The target is a DUF4440 domain-containing protein from Hyphomicrobiales.

Target sequence: MPNLKEHILALEKSLMTPELRWSADALESVLSPDFREFGRSGLASGYRDTIAHLTSEVTPLDMTIDDFELAMVSDTVALATYRSTRRLDGGDRLESLRSSIWRRDEDGEWRMVFHQGTPARTA

Starting minibinder sequence: DKKKFYQLAVYFEKNQADDVKKALKLVVDFDDNAKKYKIGKNLVVSFDDKNGILAVRATEDKVDEIKKVLKSKVKGLEIIKRKGDDYAFLFSDN

Here is the predicted structure of the unmutated complex.
């Protein structure tokens, strides 16, 4: 079996794909019903609002993850932290520092409970 | 160059789903059997009756037209209009 760090990283990457982002059923399999997000824009949103935003997207996300780390908070709760780079039309890039709380639910599946993005400072 | 796009999020109860879909059809022509519609580059509609969500991405004029019709035809909807850009990140909302 893949280690948990590799598993959670794969889930984070999958949430960057149209296959998950554009499907409410797929999002339900990965997001906890009590999911919340503080976005890099400063907007707070919840489970239903997040689904509404993602399933109304029209352009595939061009995003990469660097510096991925996973820290176990407990046997069933993990903190993921990483840097993301989004490539925009015209070649501009948005860099963010990100954190996610993942929880293993009673069915054994890991689901995202919380996500936060923060604009990254340039070096 | 680029048109400004807006998002409209409409939250409804399970027993309102048919009324919301009926009202939506007054202003959007879409396939009854699909859950997500890309009706053109300027209009995306996602209808999720399981979670009670209608999501629209369109020009402001179209979003306002849809909002007006929904409010006139279905009582008690929670409707939120936001500026949208072409794409926001992962789980961030713009």
């Amino acid at each position: 079996m893949p280690n948990l760090k590799e598993h959670i990283l794969a889930l984070e990457k999958s949430l960057m794909t149209p296959e998950l982002r554009w499907s409410a059923d797929a999002l339900e399999s990965v997001l906890s019903p009590d999911f919340r997000e503080f976005g890099r824009s400063g907007l707070a949103s919840g489970y239903r609002d997040t689904i509404a935003h993602l399933t109304s997207e029209v352009t595939p996300l061009d995003m990469t993850i660097d510096d991925f780390e996973l820290a176990m908070v407990s046997d069933t709760v993990a903190l993921a932290t990483y840097r993301s780079t989004r490539r925009l039309d015209g070649g501009d890039r948005l860099e963010s520092l990100r954190s996610s709380i993942w929880r293993r639910d009673e069915d054994g599946e890991w689901r995202m409970v919380f996500h936060q993005g923060t604009p990254a400072r340039t070096a | 160059d680029k048109k400004k796009f807006y998002q409209l999020a409409v939250y409804f109860e399970k027993n309102q789903a048919d009324d919301v879909k009926k009202a939506l059809k007054l202003v959007v022509d879409f396939d009854d059997n699909a859950k997500k519609y890309k009706i053109g580059k300027n209009l995306v509609v996602s209808f999720d009756d399981k979670n009670g969500i209608l999501a629209v991405r369109a020009t402001e004029d179209k979003v306002d037209e849809i909002k007006k019709v929904l409010k006139s035809k279905v009582k008690g909807l929670e409707i939120i209009k936001r500026k949208g850009d072409d794409y926001a990140f992962l789980f961030s909302d713009n």

All structures and binding effects described here are predictions from computer models of the interface, not measurements.

Trial 1 changes Phe12 to Glu in the binder's first strand, and the variant is predicted to bind worse than the starting design. Neither can be placed reliably on the target, so no contacts explain the cost of trading an aromatic ring for a charge. The starting design remains the template, the best design so far.

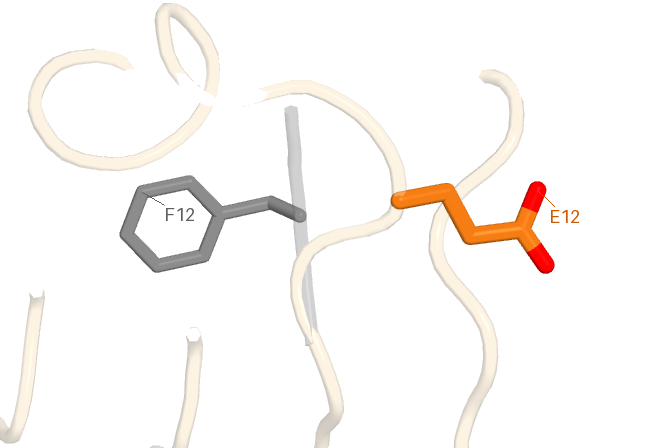
Phe12 to Glu, with the old binder laid onto the new pose and no target residue near enough to draw; close-ups show old side chains in gray, new ones in orange and target residues in blue. The close-ups each come from a single predicted structure, whose polar contacts are dashed; only those that persist from model to model count as bonds in the text.

Trial 2 combines Asp48 to Thr, Ala55 to Ile and Arg82 to Lys, all in binder strands, with Ser92 to Asp in the C-terminal loop. This variant is predicted to bind worse. Its position on the target is still uncertain, no single change can be blamed, and all four are dropped.

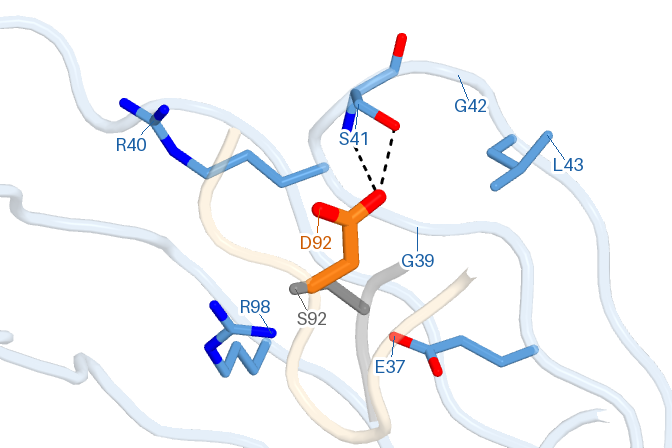
Ser92 to Asp, with target residues including Glu37, Arg40 and Arg98.

Trial 3 changes Asp48 to Ser in the binder's third strand and Lys62 to Leu in its second helix. The design is predicted to bind far better, and it now takes up a defined position. Ser48 grazes the target's Ala24, while Leu62 makes no lasting contact. Removing a negative charge near the target's acidic Asp25 and Glu28 may help, but the two changes are not tested separately. Both enter the template.

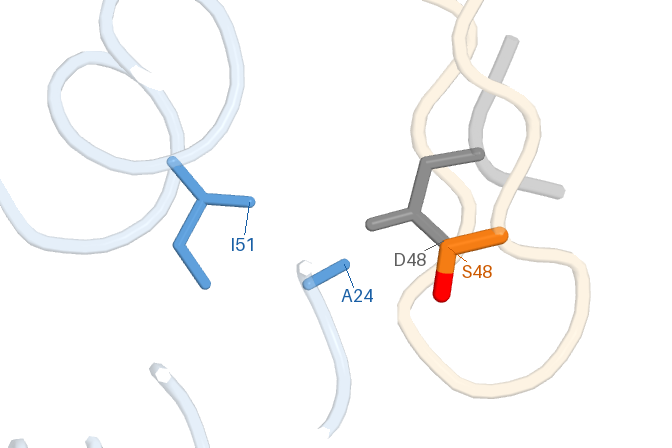
Asp48 to Ser, with the target's Ala24 and Ile51.

Trial 4 changes Lys50 to His, Arg82 to Tyr, Tyr87 to Trp and Phe91 to Trp, and predicted binding is far worse. In the template, Lys50 and Arg82 form salt bridges with the target's Glu28 and Asp49. Tyr87 rests on the target's Leu43, and Phe91 sits among its Leu15, Met16, Leu61, Met63, Arg98 and His115. The variant has no dependable placement. Lost charge pairs or oversized rings could each be responsible, and the set is discarded.

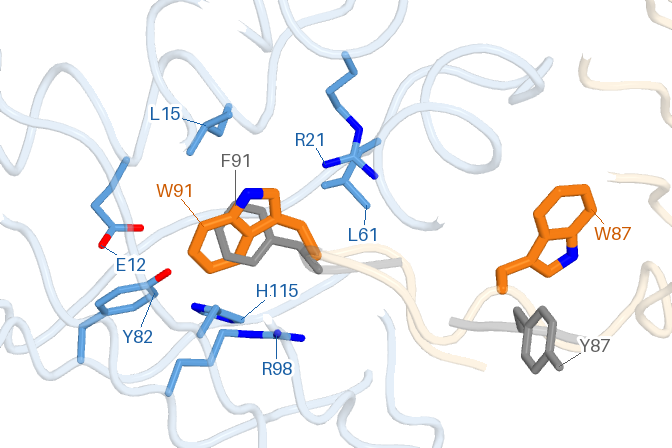
Phe91 to Trp and Tyr87 to Trp, with target residues including Leu15, Leu61, Arg98 and His115.

Trial 5 changes Lys36 to Arg in the binder's second strand, which is predicted to bind far better. Lysine hydrogen-bonds to the backbone of the target's Thr55. Arginine keeps that bond, adds one to the backbone of Glu57 and lies against Trp22. Its flat guanidinium group can donate hydrogen bonds in several directions while covering an aromatic surface, which probably accounts for the gain. The binder's Lys38 also settles against the target's Val58, and its Asn94 bonds to the target's Arg86. Arg36 is carried forward.

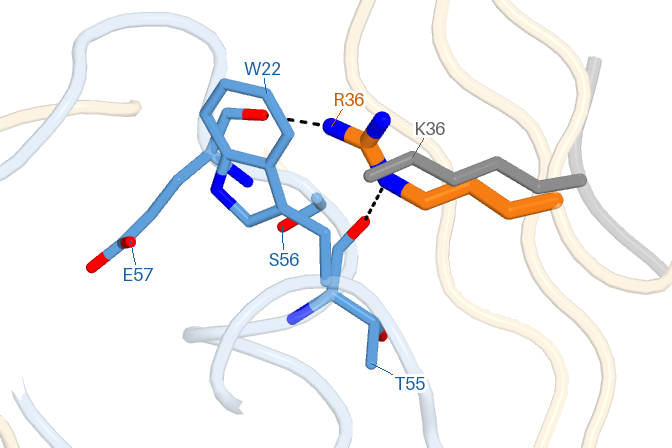
Lys36 to Arg, with the target's Trp22, Thr55, Ser56 and Glu57.

Trial 6, Ala9 to Val in the binder's first strand, is predicted to bind far worse. Alanine only brushes the target's Ala52, whereas valine presses against it, and new hydrogen bonds appear elsewhere. These contacts do not explain the loss. One possibility is that a branched side chain crowds the strand where it meets the target's helix. Ala9 stays.

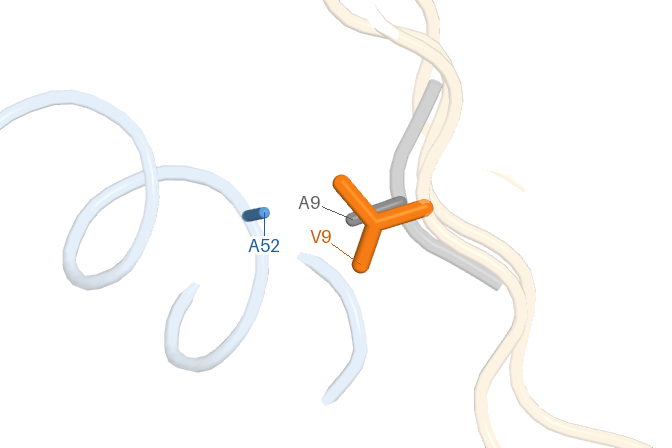
Ala9 to Val, with the target's Ala52.

Trial 7 changes Phe91 to Tyr in the C-terminal loop, and the design is predicted to bind about equally well. The ring keeps its place among the target's Leu15, Met16, Met63, Arg98 and His115, also reaches Leu61, and gains a hydrogen bond to Glu12. The binder's Asn94 loses its bond to the target's Arg86. The pocket seems to accept a hydroxyl without rewarding it, and the template is unchanged.

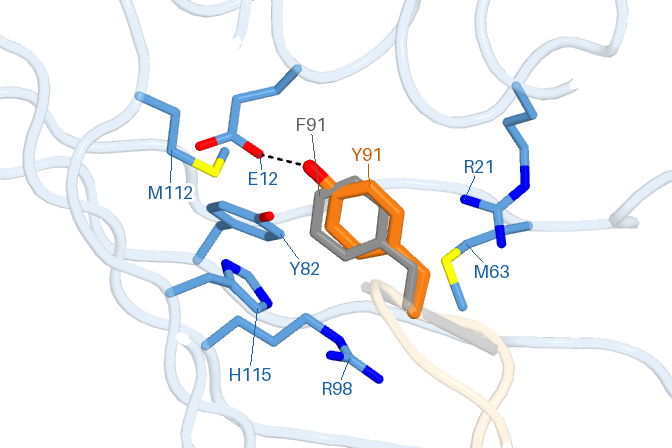
Phe91 to Tyr, with target residues including Glu12, Met63, Arg98 and His115.

Trial 8, Asp93 to Glu in the same loop, leaves predicted binding much as it was. Aspartate bonds to the backbone of the target's Arg40 and Ser41 but lies near the like charge of Glu37. The longer glutamate avoids that neighbor and forms salt bridges with Arg40 and Arg98. However, it gives up the backbone bonds, and the binder's Ser92 and Asn94 lose contacts too. Gains and losses appear to cancel, and Asp93 is retained.

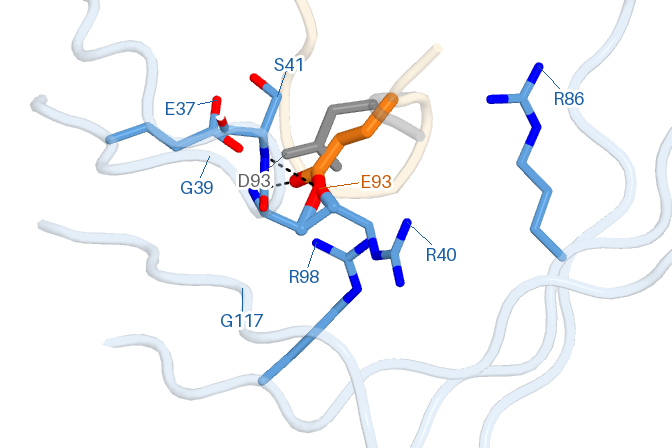
Asp93 to Glu, with target residues including Glu37, Arg40, Ser41 and Arg98.

Trial 9 changes Asn51 to Phe and Tyr87 to Leu, both in binder loops, with no clear difference in predicted binding. Phe51 exchanges asparagine's hydrogen bond to the target's Glu28 for nonpolar contact with Ala24 and Glu28. Leu87 rests against the target's His53, which tyrosine only skims. These positions may be tolerant, or the effects may offset each other. Neither change is kept.

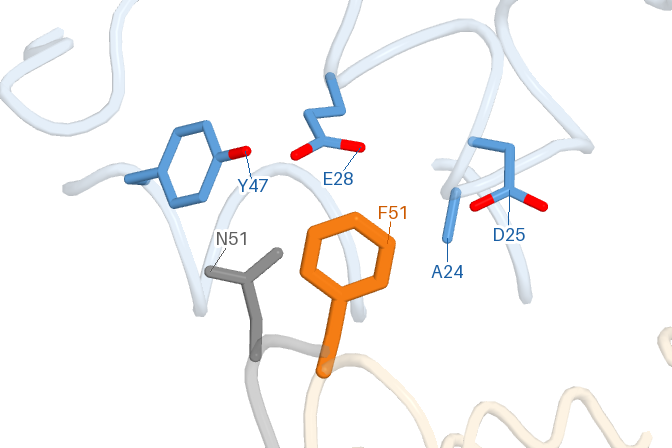
Asn51 to Phe, with the target's Ala24, Asp25, Glu28 and Tyr47.

Trial 10 pairs Lys41 to Arg with Leu90 to Ile, again in binder loops, and is predicted to bind worse. Lys41 lies against the target's Val58, a contact that becomes faint with arginine. Ile90 preserves the main-chain bonds to the target's Arg21 and Glu37, but its side chain moves from Leu15, Leu54 and His115 to Phe35, Glu37 and Thr50. Leucine's shape may suit this hollow better, although either change could carry the penalty. The template stands.

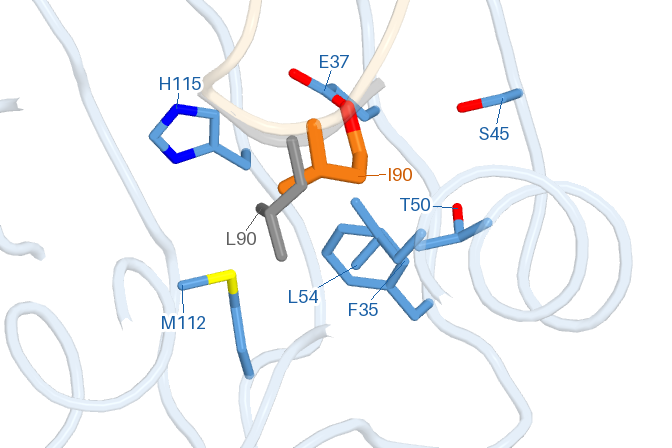
Leu90 to Ile, with target residues including Phe35, Glu37, Thr50, Leu54 and His115.

Trial 11 changes Ala55 to Trp in the binder's fourth strand. The variant is predicted to bind far worse. Alanine's methyl group sits directly against the target's Ala52, and with tryptophan the binder no longer finds a reliable position. There is probably no room for an indole ring between the strand and the helix, so Ala55 remains.

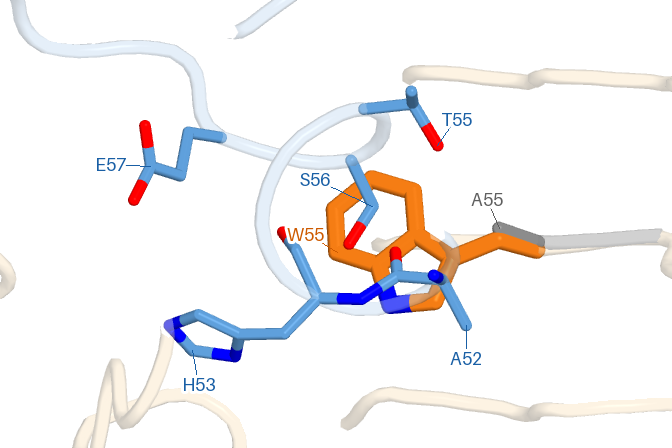
Ala55 to Trp, with the variant laid onto the earlier design's pose and the target's Ala52, His53, Thr55, Ser56 and Glu57 drawn.

Trial 12 changes Arg36 to Tyr, Leu90 to Gln, Asp93 to Gly and Asn94 to Ser, and it is predicted to bind far worse. All four original residues engage the target: Arg36 at Trp22 and the nearby backbone, Leu90 in its largely nonpolar hollow, Asp93 at Arg40 and Ser41, and Asn94 at Arg40, Arg86 and Leu94. The variant's placement is uncertain, plausibly because several anchors are disturbed together. None of the changes is adopted.

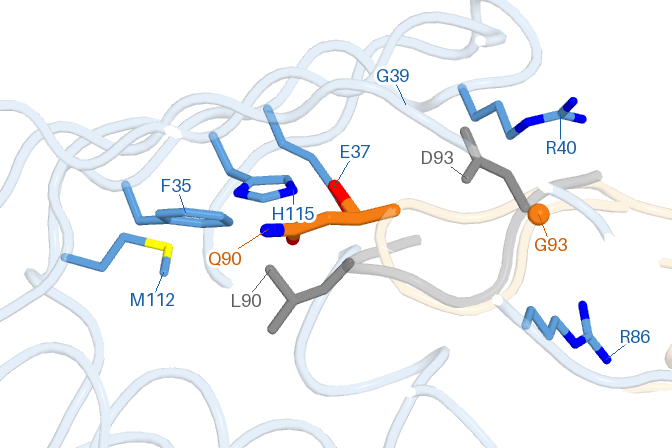
Leu90 to Gln and Asp93 to Gly, with target residues including Phe35, Glu37, Arg40 and His115.

Trial 13 makes two changes in the binder's first strand, Gln7 to Met and Tyr11 to Arg, for far worse predicted binding. Met7 still touches the target's His53 but loses glutamine's hydrogen bonds to Ser56 and the Ala52 backbone. Arg11 loses tyrosine's bond to the target's Asp49 and brings a positive charge close to Arg48. Both changes look unfavorable, though their shares are unknown, and both are set aside.

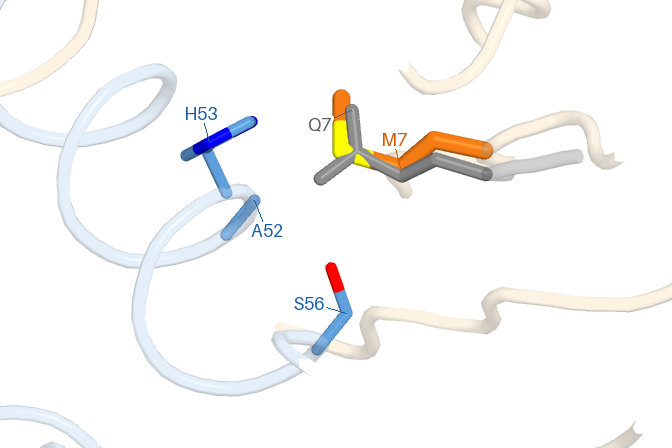
Gln7 to Met, with the target's Ala52, His53 and Ser56.

Trial 14 combines Lys73 to Asn in the binder's second helix with Ala88 to Gly, Phe91 to Tyr and Ser92 to Asn in the C-terminal loop. The design is predicted to bind better. Position 73 has no persistent contact in either form, and position 88 only skims the target. Tyr91 again bonds to the target's Glu12. Where Ser92 reaches the target's Arg86 through its main chain, Asn92 hydrogen-bonds to both Glu57 and Arg86 and lies against Leu61, though the binder's Asp93 loses its hold on Gly39 and Ser41. Since Tyr91 alone is neutral, the gain probably involves the other changes. Asn92 is a plausible but unproven source, and all four join the template.

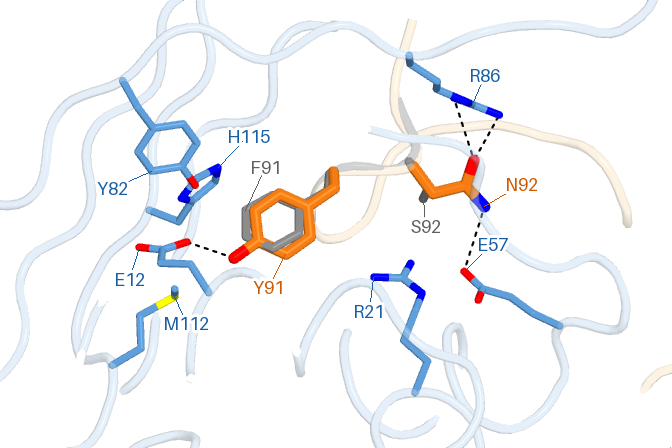
Phe91 to Tyr and Ser92 to Asn, with target residues including Glu12, Glu57, Arg86 and His115.

Trial 15 changes Gln7 to Asn and Lys38 to Pro, in the binder's first and second strands, and is predicted to bind worse. The shorter Asn7 keeps a hydrogen bond to the target's Ser56 but loses the one to His53. Pro38 gives up lysine's contact with the target's Val58, and proline, lacking a backbone NH, may also disturb the strand. The template keeps Gln7 and Lys38.

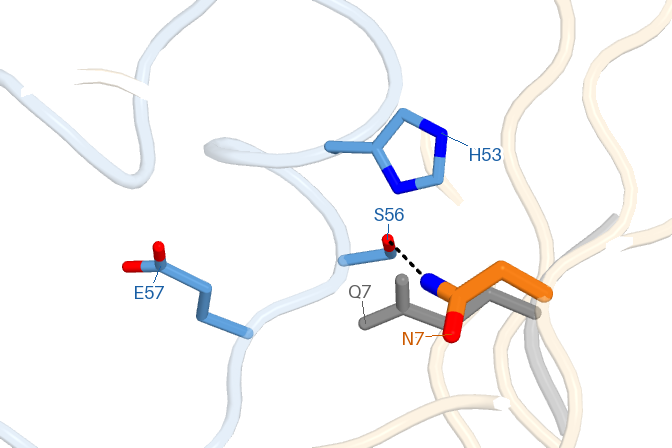
Gln7 to Asn, with the target's His53, Ser56 and Glu57.

Trial 16 changes Ser46 to Ala and Ile53 to Asn in the binder's third and fourth strands. Predicted binding is worse. Ala46 still meets the target's Thr55 but has no hydroxyl to bond with it. Ile53 fits against the target's Arg48, Ile51 and Ala52, whereas the polar Asn53 only grazes the first two. Either loss could matter, and neither change is retained.

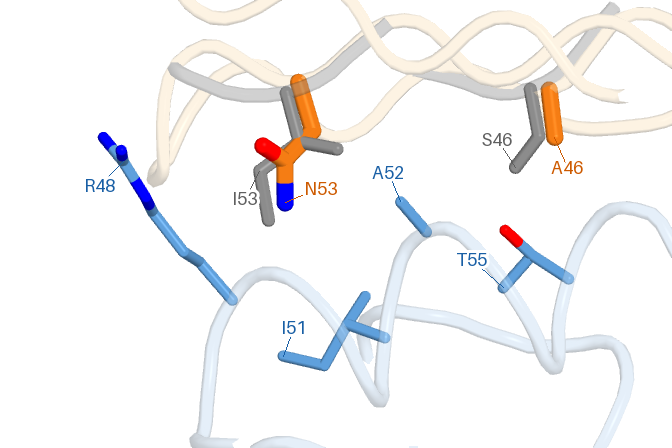
Ile53 to Asn and Ser46 to Ala, with the target's Arg48, Ile51, Ala52 and Thr55.

Trial 17 changes the binder's Tyr87 to Leu alone, and predicted binding is essentially unchanged. Tyrosine makes slight contact with the target's Ser41 and Leu43, and leucine with Leu43 only. As trial 9 also suggests, this loop position seems peripheral. Tyr87 stays.

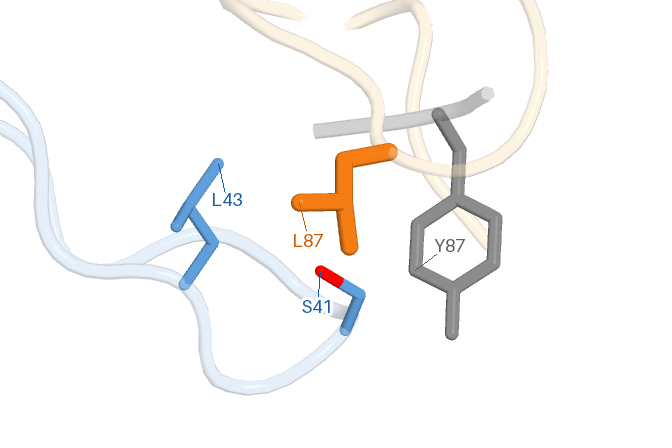
Tyr87 to Leu, with the target's Ser41 and Leu43.

Trial 18, Arg36 to Val in the binder's second strand, is predicted to bind far worse. Valine scarcely reaches the target's Trp22, and its side chain cannot hydrogen-bond to the backbone of Thr55 or Glu57. The binder's Lys38 shifts from the target's Val58 to Trp22, apparently without making up the loss. Together with trial 5, this points to a need for both reach and hydrogen-bond donors. Arg36 is kept.

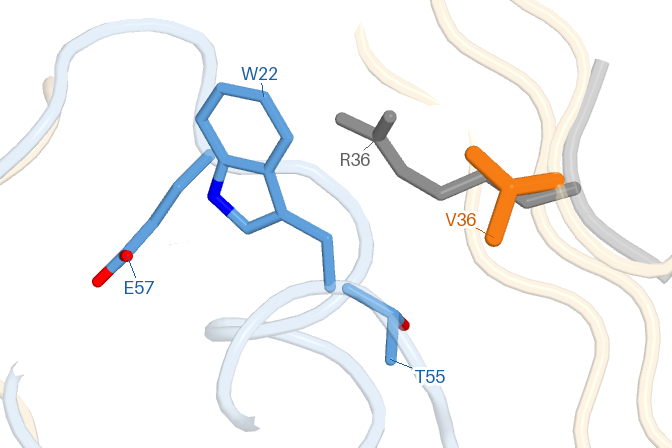
Arg36 to Val, with the target's Trp22, Thr55 and Glu57.

The best design overall comes from trial 14. It carries Lys36 to Arg, Asp48 to Ser, Lys62 to Leu, Lys73 to Asn, Ala88 to Gly, Phe91 to Tyr and Ser92 to Asn. It is predicted to bind far better than the starting design, with a confidently modelled interface.

Final sequence: DKKKFYQLAVYFEKNQADDVKKALKLVVDFDDNAKRYKIGKNLVVSFSDKNGILAVRATEDLVDEIKKVLKSNVKGLEIIKRKGDDYGFLYNDN

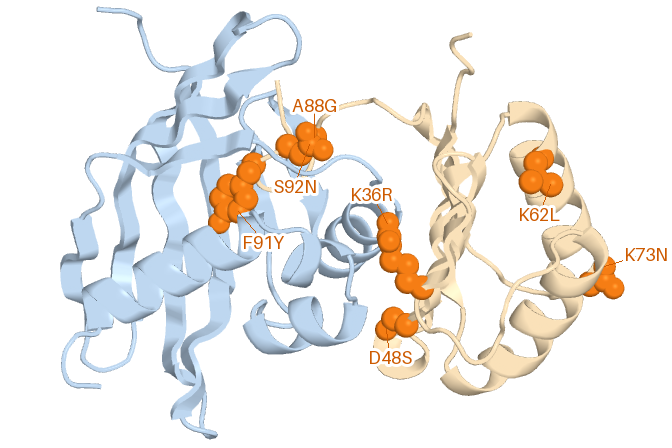
The whole final complex, with the target in pale blue, the binder in pale orange and the side chains that differ from the start as orange spheres.

The predictions favor a binder that lays its strands against the target's helix from Tyr47 to Ser56 and fits a loop into the neighboring pocket. The clearest single preference is arginine at binder position 36, covering the target's Trp22 and bonding to the backbone of Thr55 and Glu57. Alanine is favored at positions 9 and 55, opposite the target's Ala52. Evidence from combined changes supports a nonpolar Ile53 against the helix, and hydrogen-bonding Gln7, Tyr11 and Ser46 facing the target's His53 and Ser56, Asp49, and Thr55, respectively. Near the target's acidic Asp25 and Glu28, the best design presents Lys35 and the neutral, polar Ser48 and Asn51.

In the binder's loop, Phe89 lies across the target's Leu43, Thr50 and His53, and Leu90 sits by Leu15, Leu54 and His115, both anchored by main-chain hydrogen bonds. Position 91 takes phenylalanine or tyrosine beside the target's Met16 and Met63. Asn92 bridges the target's Glu57 and Arg86, and either acidic residue serves at position 93, near Arg40 and Arg98.

The predictions argue most directly against added bulk opposite the target's Ala52 and against a short, nonpolar side chain at binder position 36. With less certainty, they discourage a positive charge at position 11 beside the target's Arg48, proline at 38, replacing Leu90, and removing the hydrogen bonds to the helix.